# Swaps in a minibinder against a ricin B lectin domain protein

The target was the ricin B lectin domain-containing protein from *Bailinhaonella thermotolerans*.

Target sequence: MLVAAAGLGVLATTVVTTPSSAAPAKAGHGPYYYIIAGHSGRSLMAETRWTPDGPGVLQAGGNDASHHWRVLNWGHAVVLVNRHTGLCATVPLGDDRRVRQERCDTGVLIRERATWRVESPRALWAGRYQHFRSYYNGDCMDVYGKSRRKFKIVQHFPCHGDWNQRFRLVRVPGT

Starting binder: MLTQLEKLLVEVWKDNAKENPEYAKARAESFKKDHKEGKLKISPEFLEAMLQAIKDFEEEQAKQ

Predicted starting complex, target first:
Amino acid sequence: MLVAAAGLGVLATTVVTTPSSAAPAKAGHGPYYYIIAGHSGRSLMAETRWTPDGPGVLQAGGNDASHHWRVLNWGHAVVLVNRHTGLCATVPLGDDRRVRQERCDTGVLIRERATWRVESPRALWAGRYQHFRSYYNGDCMDVYGKSRRKFKIVQHFPCHGDWNQRFRLVRVPGT
Amino acid sequence: MLTQLEKLLVEVWKDNAKENPEYAKARAESFKKDHKEGKLKISPEFLEAMLQAIKDFEEEQAKQ
Repeated sequence: MLVAAAGLGVLATTVVTTPSSAAPAKAGHGPYYYIIAGHSGRSLMAETRWTPDGPGVLQAGGNDASHHWRVLNWGHAVVLVNRHTGLCATVPLGDDRRVRQERCDTGVLIRERATWRVESPRALWAGRYQHFRSYYNGDCMDVYGKSRRKFKIVQHFPCHGDWNQRFRLVRVPGT
Repeated sequence: MLTQLEKLLVEVWKDNAKENPEYAKARAESFKKDHKEGKLKISPEFLEAMLQAIKDFEEEQAKQ
């Protein structure tokens, strides 16, 4: 299967998938991804403590579960669920400029605010950099101030061409 | 019938509940409160699947 040269596609081997050998990936084991900021090369982390304004997302660079994301994709749309918190990266209501984490299960409005558009699903899965643009307000995911330091906030901000608004996925090994 | 997204969200909820029950407990309470208050805008099938996942989680926690 994977012999396909370059393509994905084969399977298994003769091994395309009987129910026992082709069972869906085990729940909770992935696949998970790091989300890497283009300007800094650092991975994005979920804040894990409750705060009055809700937990946010930071540029960090660690490798624990708070840096692991399940990426749910259909067409150009993605939803990003943090492995540690179980929450979705979201554009909050009101004038809050941070990307926050909110429950993924509240309905259409949260799915719009938690849904990001990628320009190319092919580029997404190839690990190439691109914008993640909110379906809710059109803003791009953005590392504040183009900082390369750890623990800087991730915000939503009008889209521009700079690398602090470009992100790529890197699969977490072993997931 | 659940959509693919809804199936994946339930799967991820269950996975997180195994790894981080403290977070899952808080999310379960918020979900049940929103349901009681009529704030959820979700399909009946997704609601039922989430309530079942929460029930299973809470029963497992009570055994410990």

All structures and effects on binding here are computed estimates, presumably reasonable but never measured.

## 1. E19→A

The likely effect of E19→A was weaker binding than in the starting design, which remained the baseline. On binder helix 1, E19 had formed a salt bridge with target R83, whereas alanine only grazed target G28. Losing the charge pair probably outweighed a new contact between binder V12 and target L72.

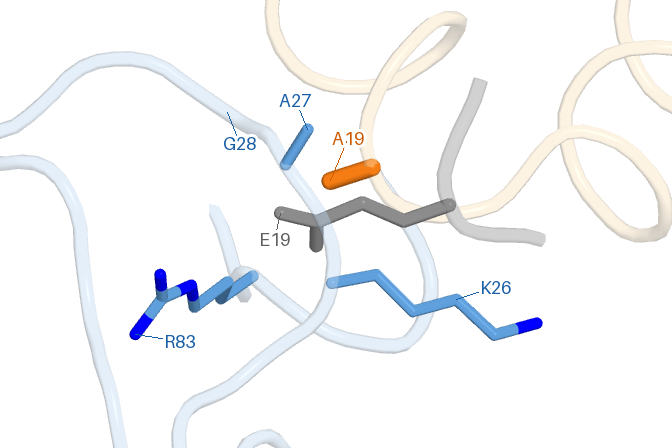
E19→A near target G28 and R83, with the old side chain gray, the new one orange and target residues blue. Only one of the repeated predictions is pictured each time, with dashes for its possible hydrogen bonds; the text goes by what most predictions agree on, which may be fewer bonds.

## 2. N16→K and R27→F

The variant with N16→K and R27→F showed a large predicted affinity loss. Binder N16, on helix 1, had hydrogen-bonded to the backbone of target R83 and H84. Binder R27, on helix 2, had bonded to the backbone of target T85 and lain against G86, L87 and R103. The variant could not be placed reliably, so neither swap could be singled out.

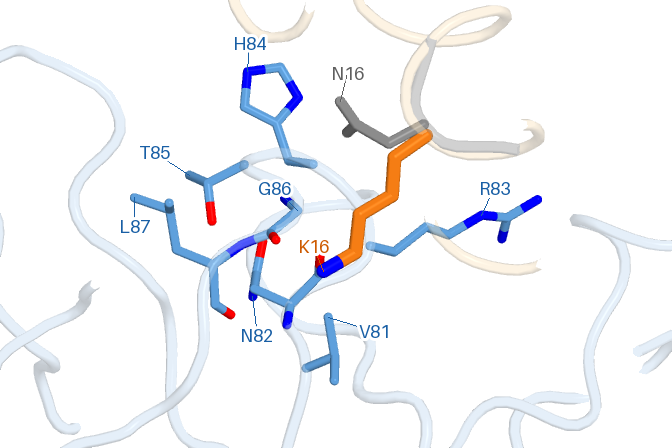
N16→K laid onto the baseline pose, beside target R83, H84 and G86.

## 3. D15→N and E19→Q

Next to the baseline, the design with D15→N and E19→Q was predicted to bind far worse. On helix 1, D15 had brushed target H29, Y32 and R70, while E19 had paired with target R83. No dependable pose emerged, but replacing acids with neutral amides plausibly removed attraction to these arginines.

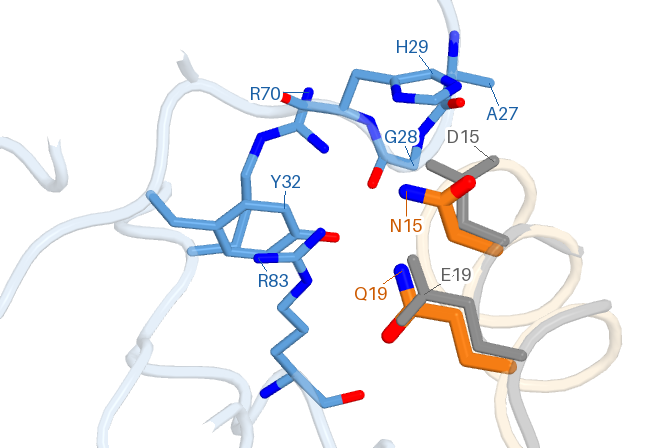
D15→N and E19→Q laid onto the baseline pose, near target H29, Y32, R70 and R83.

## 4. R27→A and F31→E

Making R27→A and F31→E sent predicted binding sharply down, and the binder's placement became uncertain. Alanine could not reproduce R27's side-chain bond to the target T85 backbone. Binder F31, also on helix 2, had rested against target D105, where a glutamate might have been repelled. Either swap could have been responsible.

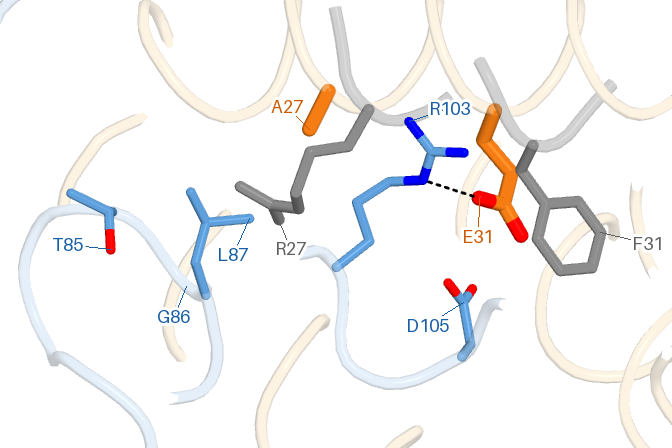
R27→A and F31→E with target T85, L87, R103 and D105.

## 5. L5→Y and E11→L

Against the baseline, L5→Y with E11→L was predicted to leave a much poorer binder. Early in helix 1, L5 had nestled against target L72 and W74. Tyrosine kept W74 but traded L72 for target V79, and binder N16 lost its bond to the target H84 backbone. Binder position 11 had no consistent contact either way. The larger ring may have fitted the hydrophobic patch poorly, though it was not tested alone.

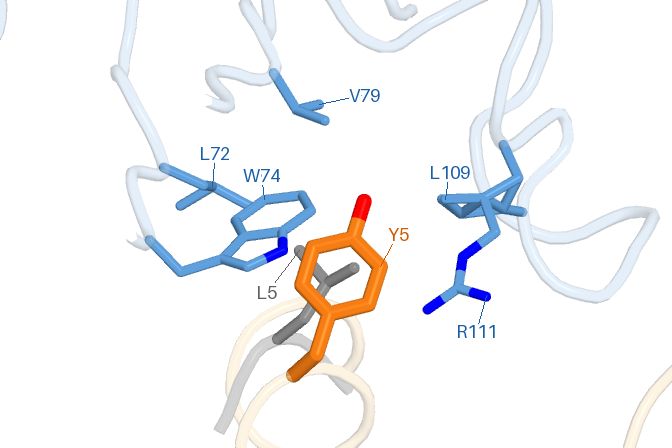
L5→Y with target L72, W74 and V79.

## 6. K14→Q

With K14→Q, computed affinity fell steeply. Neither lysine nor glutamine at this helix 1 position touched the target consistently, so the contacts did not explain the result.

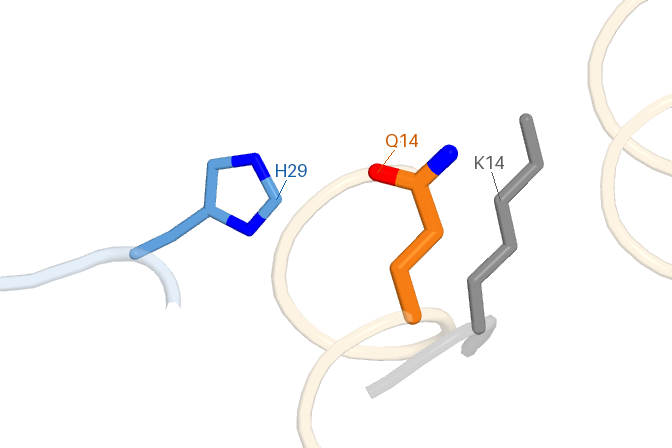
K14→Q with target H29.

## 7. Y23→L and R27→D

The predicted effect of Y23→L and R27→D was much weaker binding. On helix 2, Y23 had hydrogen-bonded to the target T48 backbone and leaned on target T48, H84 and T85. Leucine lacked its ring and hydroxyl, while aspartate shortened binder residue 27 and reversed its charge. Without a trustworthy pose, the new contacts remained unknown.

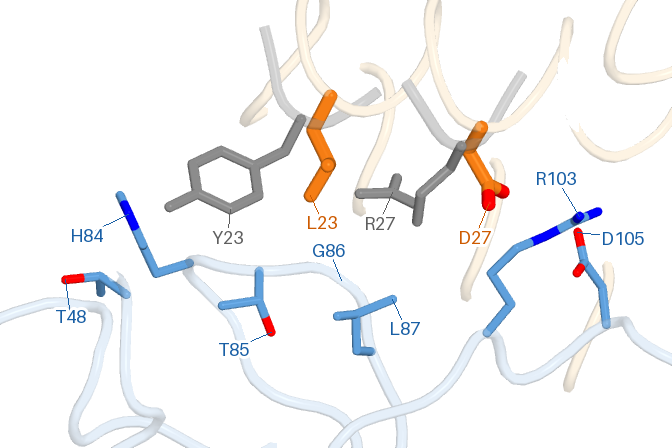
Y23→L and R27→D with target T48, H84, T85 and R103.

## 8. N16→F

The N16→F variant gave a predicted affinity gain and became the baseline. Phenylalanine gave up asparagine's bonds to the backbone of target R83 and H84, and lay across target H84, T85 and G86 instead. Glycine leaves the backbone exposed, and covering that surface with a flat ring may have been worth more than the bonds. The gain came despite lost packing between binder Y23, R27 and S30 and target T48, G86 and R103, respectively.

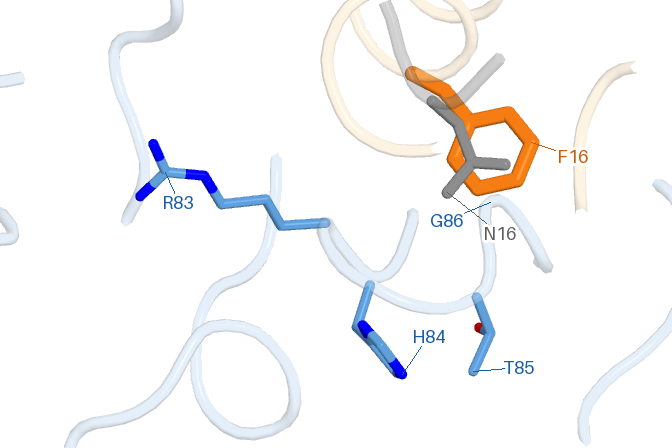
N16→F with target R83, H84, T85 and G86.

## 9. L40→I

Next to the new baseline, the L40→I design was modelled as binding worse. In the loop after binder helix 2, leucine had skimmed target R103, D105 and T106, while isoleucine settled against T106. These contacts offered no clear reason for the loss.

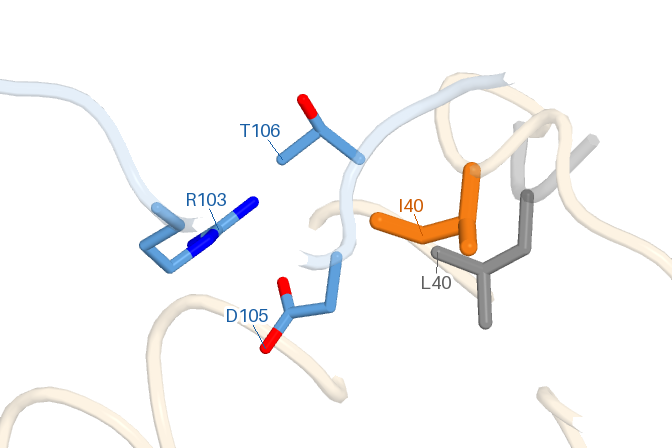
L40→I with target R103, D105 and T106.

## 10. A26→K and R27→H

When A26→K and R27→H were made, predicted binding went up, and both were carried forward. Histidine kept arginine's bond to the target T85 backbone and its contacts with target L87 and R103, while adding W50 and G86. Binder Y23 and S30 also met target W50, and binder N20 moved its bond from the backbone of target R83 to that of H84.

Binder position 26 made no stable contact before or after. The compact histidine may have let helix 2 settle against the tryptophan, but the swaps were not tested separately.

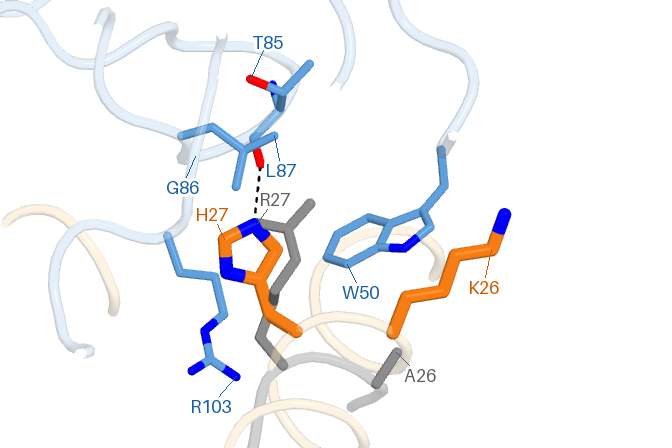
A26→K and R27→H with target W50, T85, G86 and L87.

## 11. Y23→Q and I42→L

Against the baseline, Y23→Q with I42→L was expected to make a poorer binder. Tyrosine had bonded to the target T48 backbone and contacted target T48, W50 and T85, whereas glutamine bonded to target H84 instead. In the binder loop, I42 had pressed on target T106, which leucine scarcely reached. Binder S30 also lost its contact with target W50 and its bond to R103. Looser packing at either site could have explained the decline.

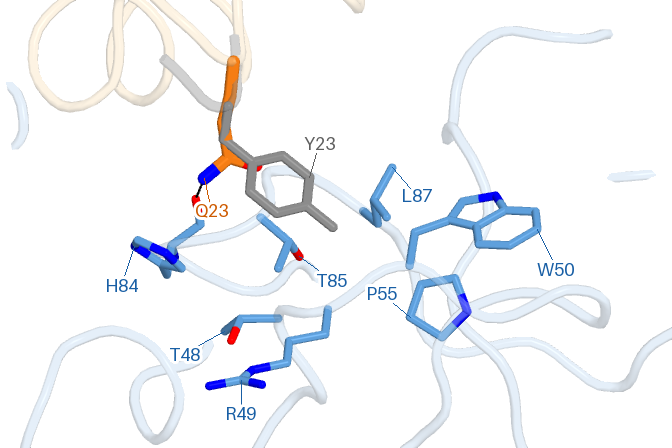
Y23→Q with target T48, W50, H84 and T85.

## 12. E29→K and M50→K

With E29→K and M50→K, predicted affinity rose, and this design became the baseline. On binder helix 3, M50 had only brushed target D105, but lysine lay against it and formed a salt bridge. Position 29, on binder helix 2, had no regular contact in either form. The new charge pair was the most visible explanation, although a contribution from E29→K could not be excluded.

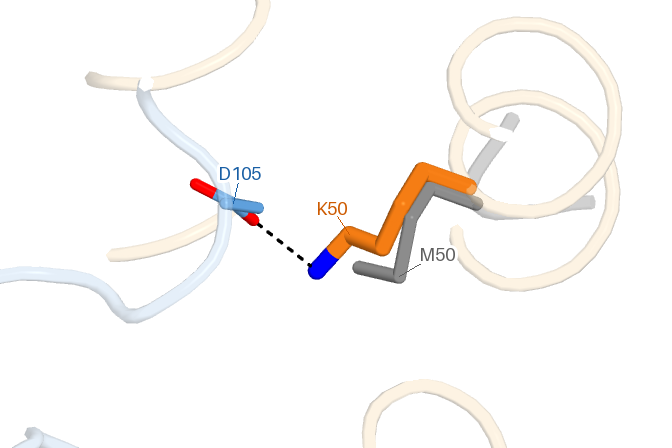
M50→K with target D105.

## 13. F16→Y and K39→G

The expected effect of F16→Y and K39→G was far weaker binding. Tyrosine retained phenylalanine's contacts, reached target R83 and bonded to the backbone of target H84 and T85. However, binder N20 lost its bonds to target H84, and binder Y23 its bond to target T48. In the binder loop, glycine gave up K39's light touch on target T106. The added hydroxyl may have displaced neighbouring bonds, or the glycine may have loosened its loop.

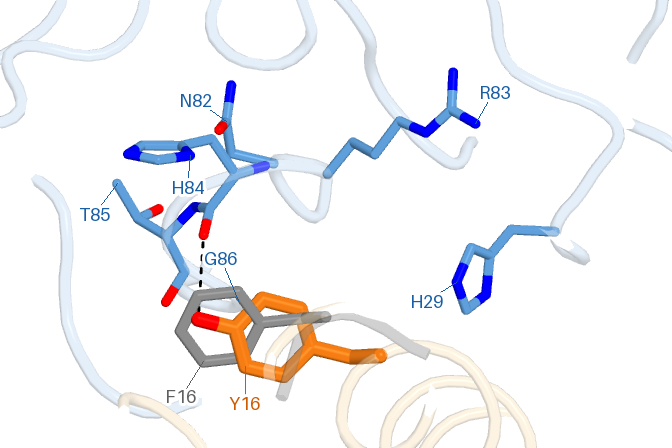
F16→Y with target R83, H84, T85 and G86.

## 14. K26→E and H27→Q

The variant with K26→E and H27→Q showed a predicted affinity loss. In the baseline, binder K26 and H27 both rested on target W50. Neither replacement did, and binder Y23 lost its packing against target W50 and T48. Glutamine kept the bond to the target T85 backbone, suggesting that this bond could not make up for the missing packing.

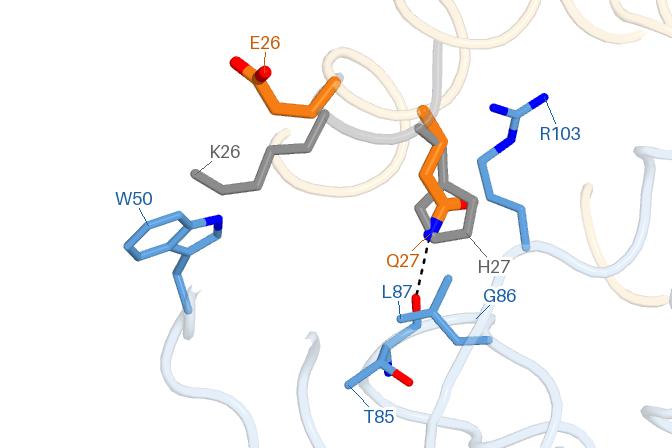
K26→E and H27→Q with target W50, T85, G86 and L87.

## 15. H27→E

Next to the baseline, the H27→E design was predicted to bind far worse. Histidine had bonded to the target T85 backbone and fitted against target W50, G86 and L87, but glutamate made only glancing contacts. Binder K26 and S30 also came away from W50. A carboxylate offers neither a ring nor a hydrogen-bond donor, which probably made it a poor match here.

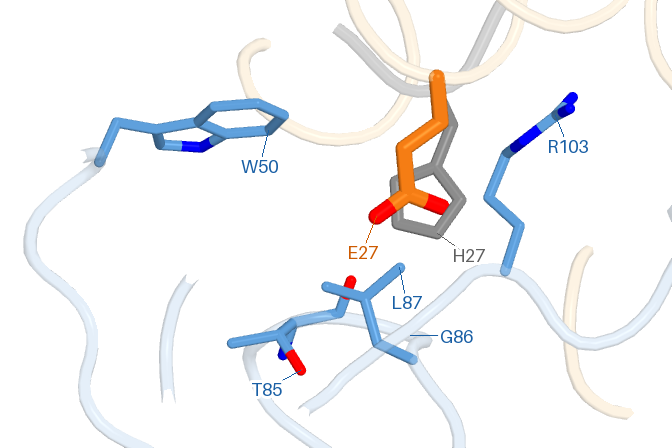
H27→E with target W50, T85, L87 and R103.

## 16. F16→A

Making F16→A drove modelled binding far down. Where the ring had covered target H84, T85 and G86, alanine reached only T85, and the binder shifted. Binder E19 lost its salt bridge to target R83, N20 its bond to the target H84 backbone, and H27 its contact with target W50. The ring apparently helped hold the wider interface in position.

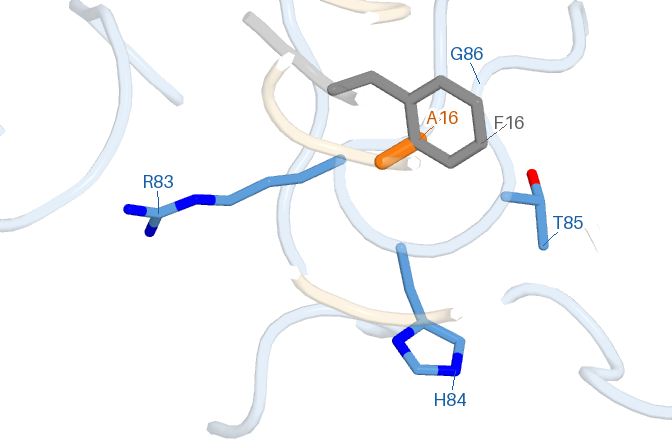
F16→A with target R83, H84, T85 and G86.

## 17. N20→A and F31→A

Against the baseline, N20→A with F31→A was predicted to leave a far poorer binder. N20, in the loop after binder helix 1, had hydrogen-bonded to the backbone and side chain of target H84. Binder F31 had lain against target R103 and D105. The alanines hardly reached these partners, and binder Y23 and K26 lost target W50. The cost could not be divided between the swaps.

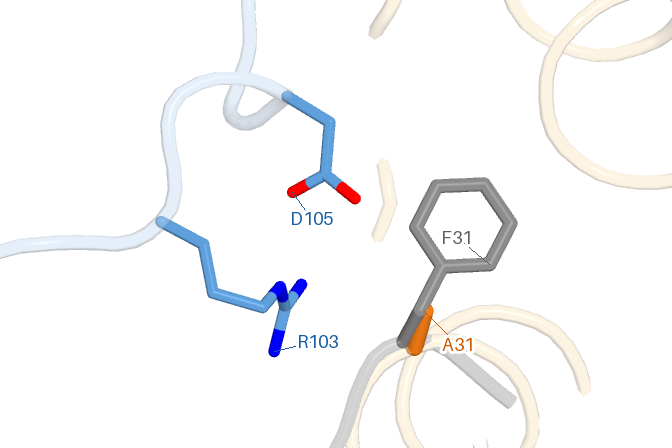
F31→A with target R103 and D105.

## What the predictions favored

Design 12 was the best overall, with predicted binding far better than at the start and a confidently modelled interface. It carried N16→F, A26→K, R27→H, E29→K and M50→K.

Final binder: MLTQLEKLLVEVWKDFAKENPEYAKKHAKSFKKDHKEGKLKISPEFLEAKLQAIKDFEEEQAKQ

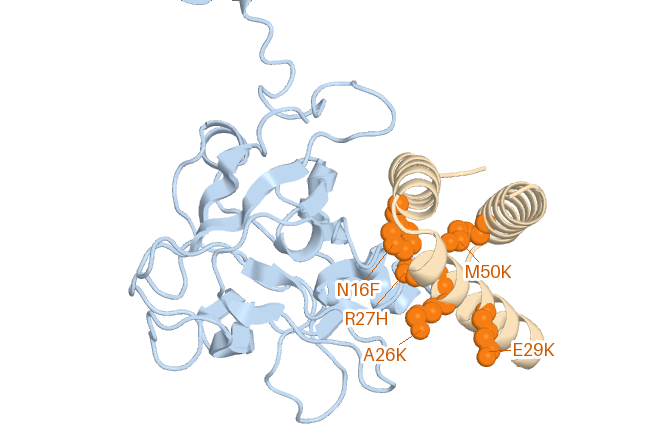
The final complex, with the target pale blue, the binder pale orange and side chains that differ from the start as orange spheres.

The predictions favored a binder that covered target R83 to L87 and the nearby W50 with rings while preserving hydrogen bonds to the backbone. Single swaps supported phenylalanine at binder position 16, histidine over glutamate at 27, and an acid at 19 facing target R83. Paired swaps suggested keeping binder N20 for its bonds to target H84, and binder Y23 and K26 against target W50.

Around target R103 to T106, the favored binder offered an aromatic F31, a branched I42 and complementary charges, with D34 facing target R103 and K50 facing target D105. On helix 1, aliphatic L5, L9 and V12 covered the patch around target L72, W74 and V81.

The predictions argued against alanine at binder positions 16 or 19 and an acid at 27. They also disfavored K14→Q and L40→I, for unclear reasons, and, on paired evidence only, tyrosine at 5 or 16. New hydrogen bonds did not ensure better predicted binding when neighbouring contacts were lost.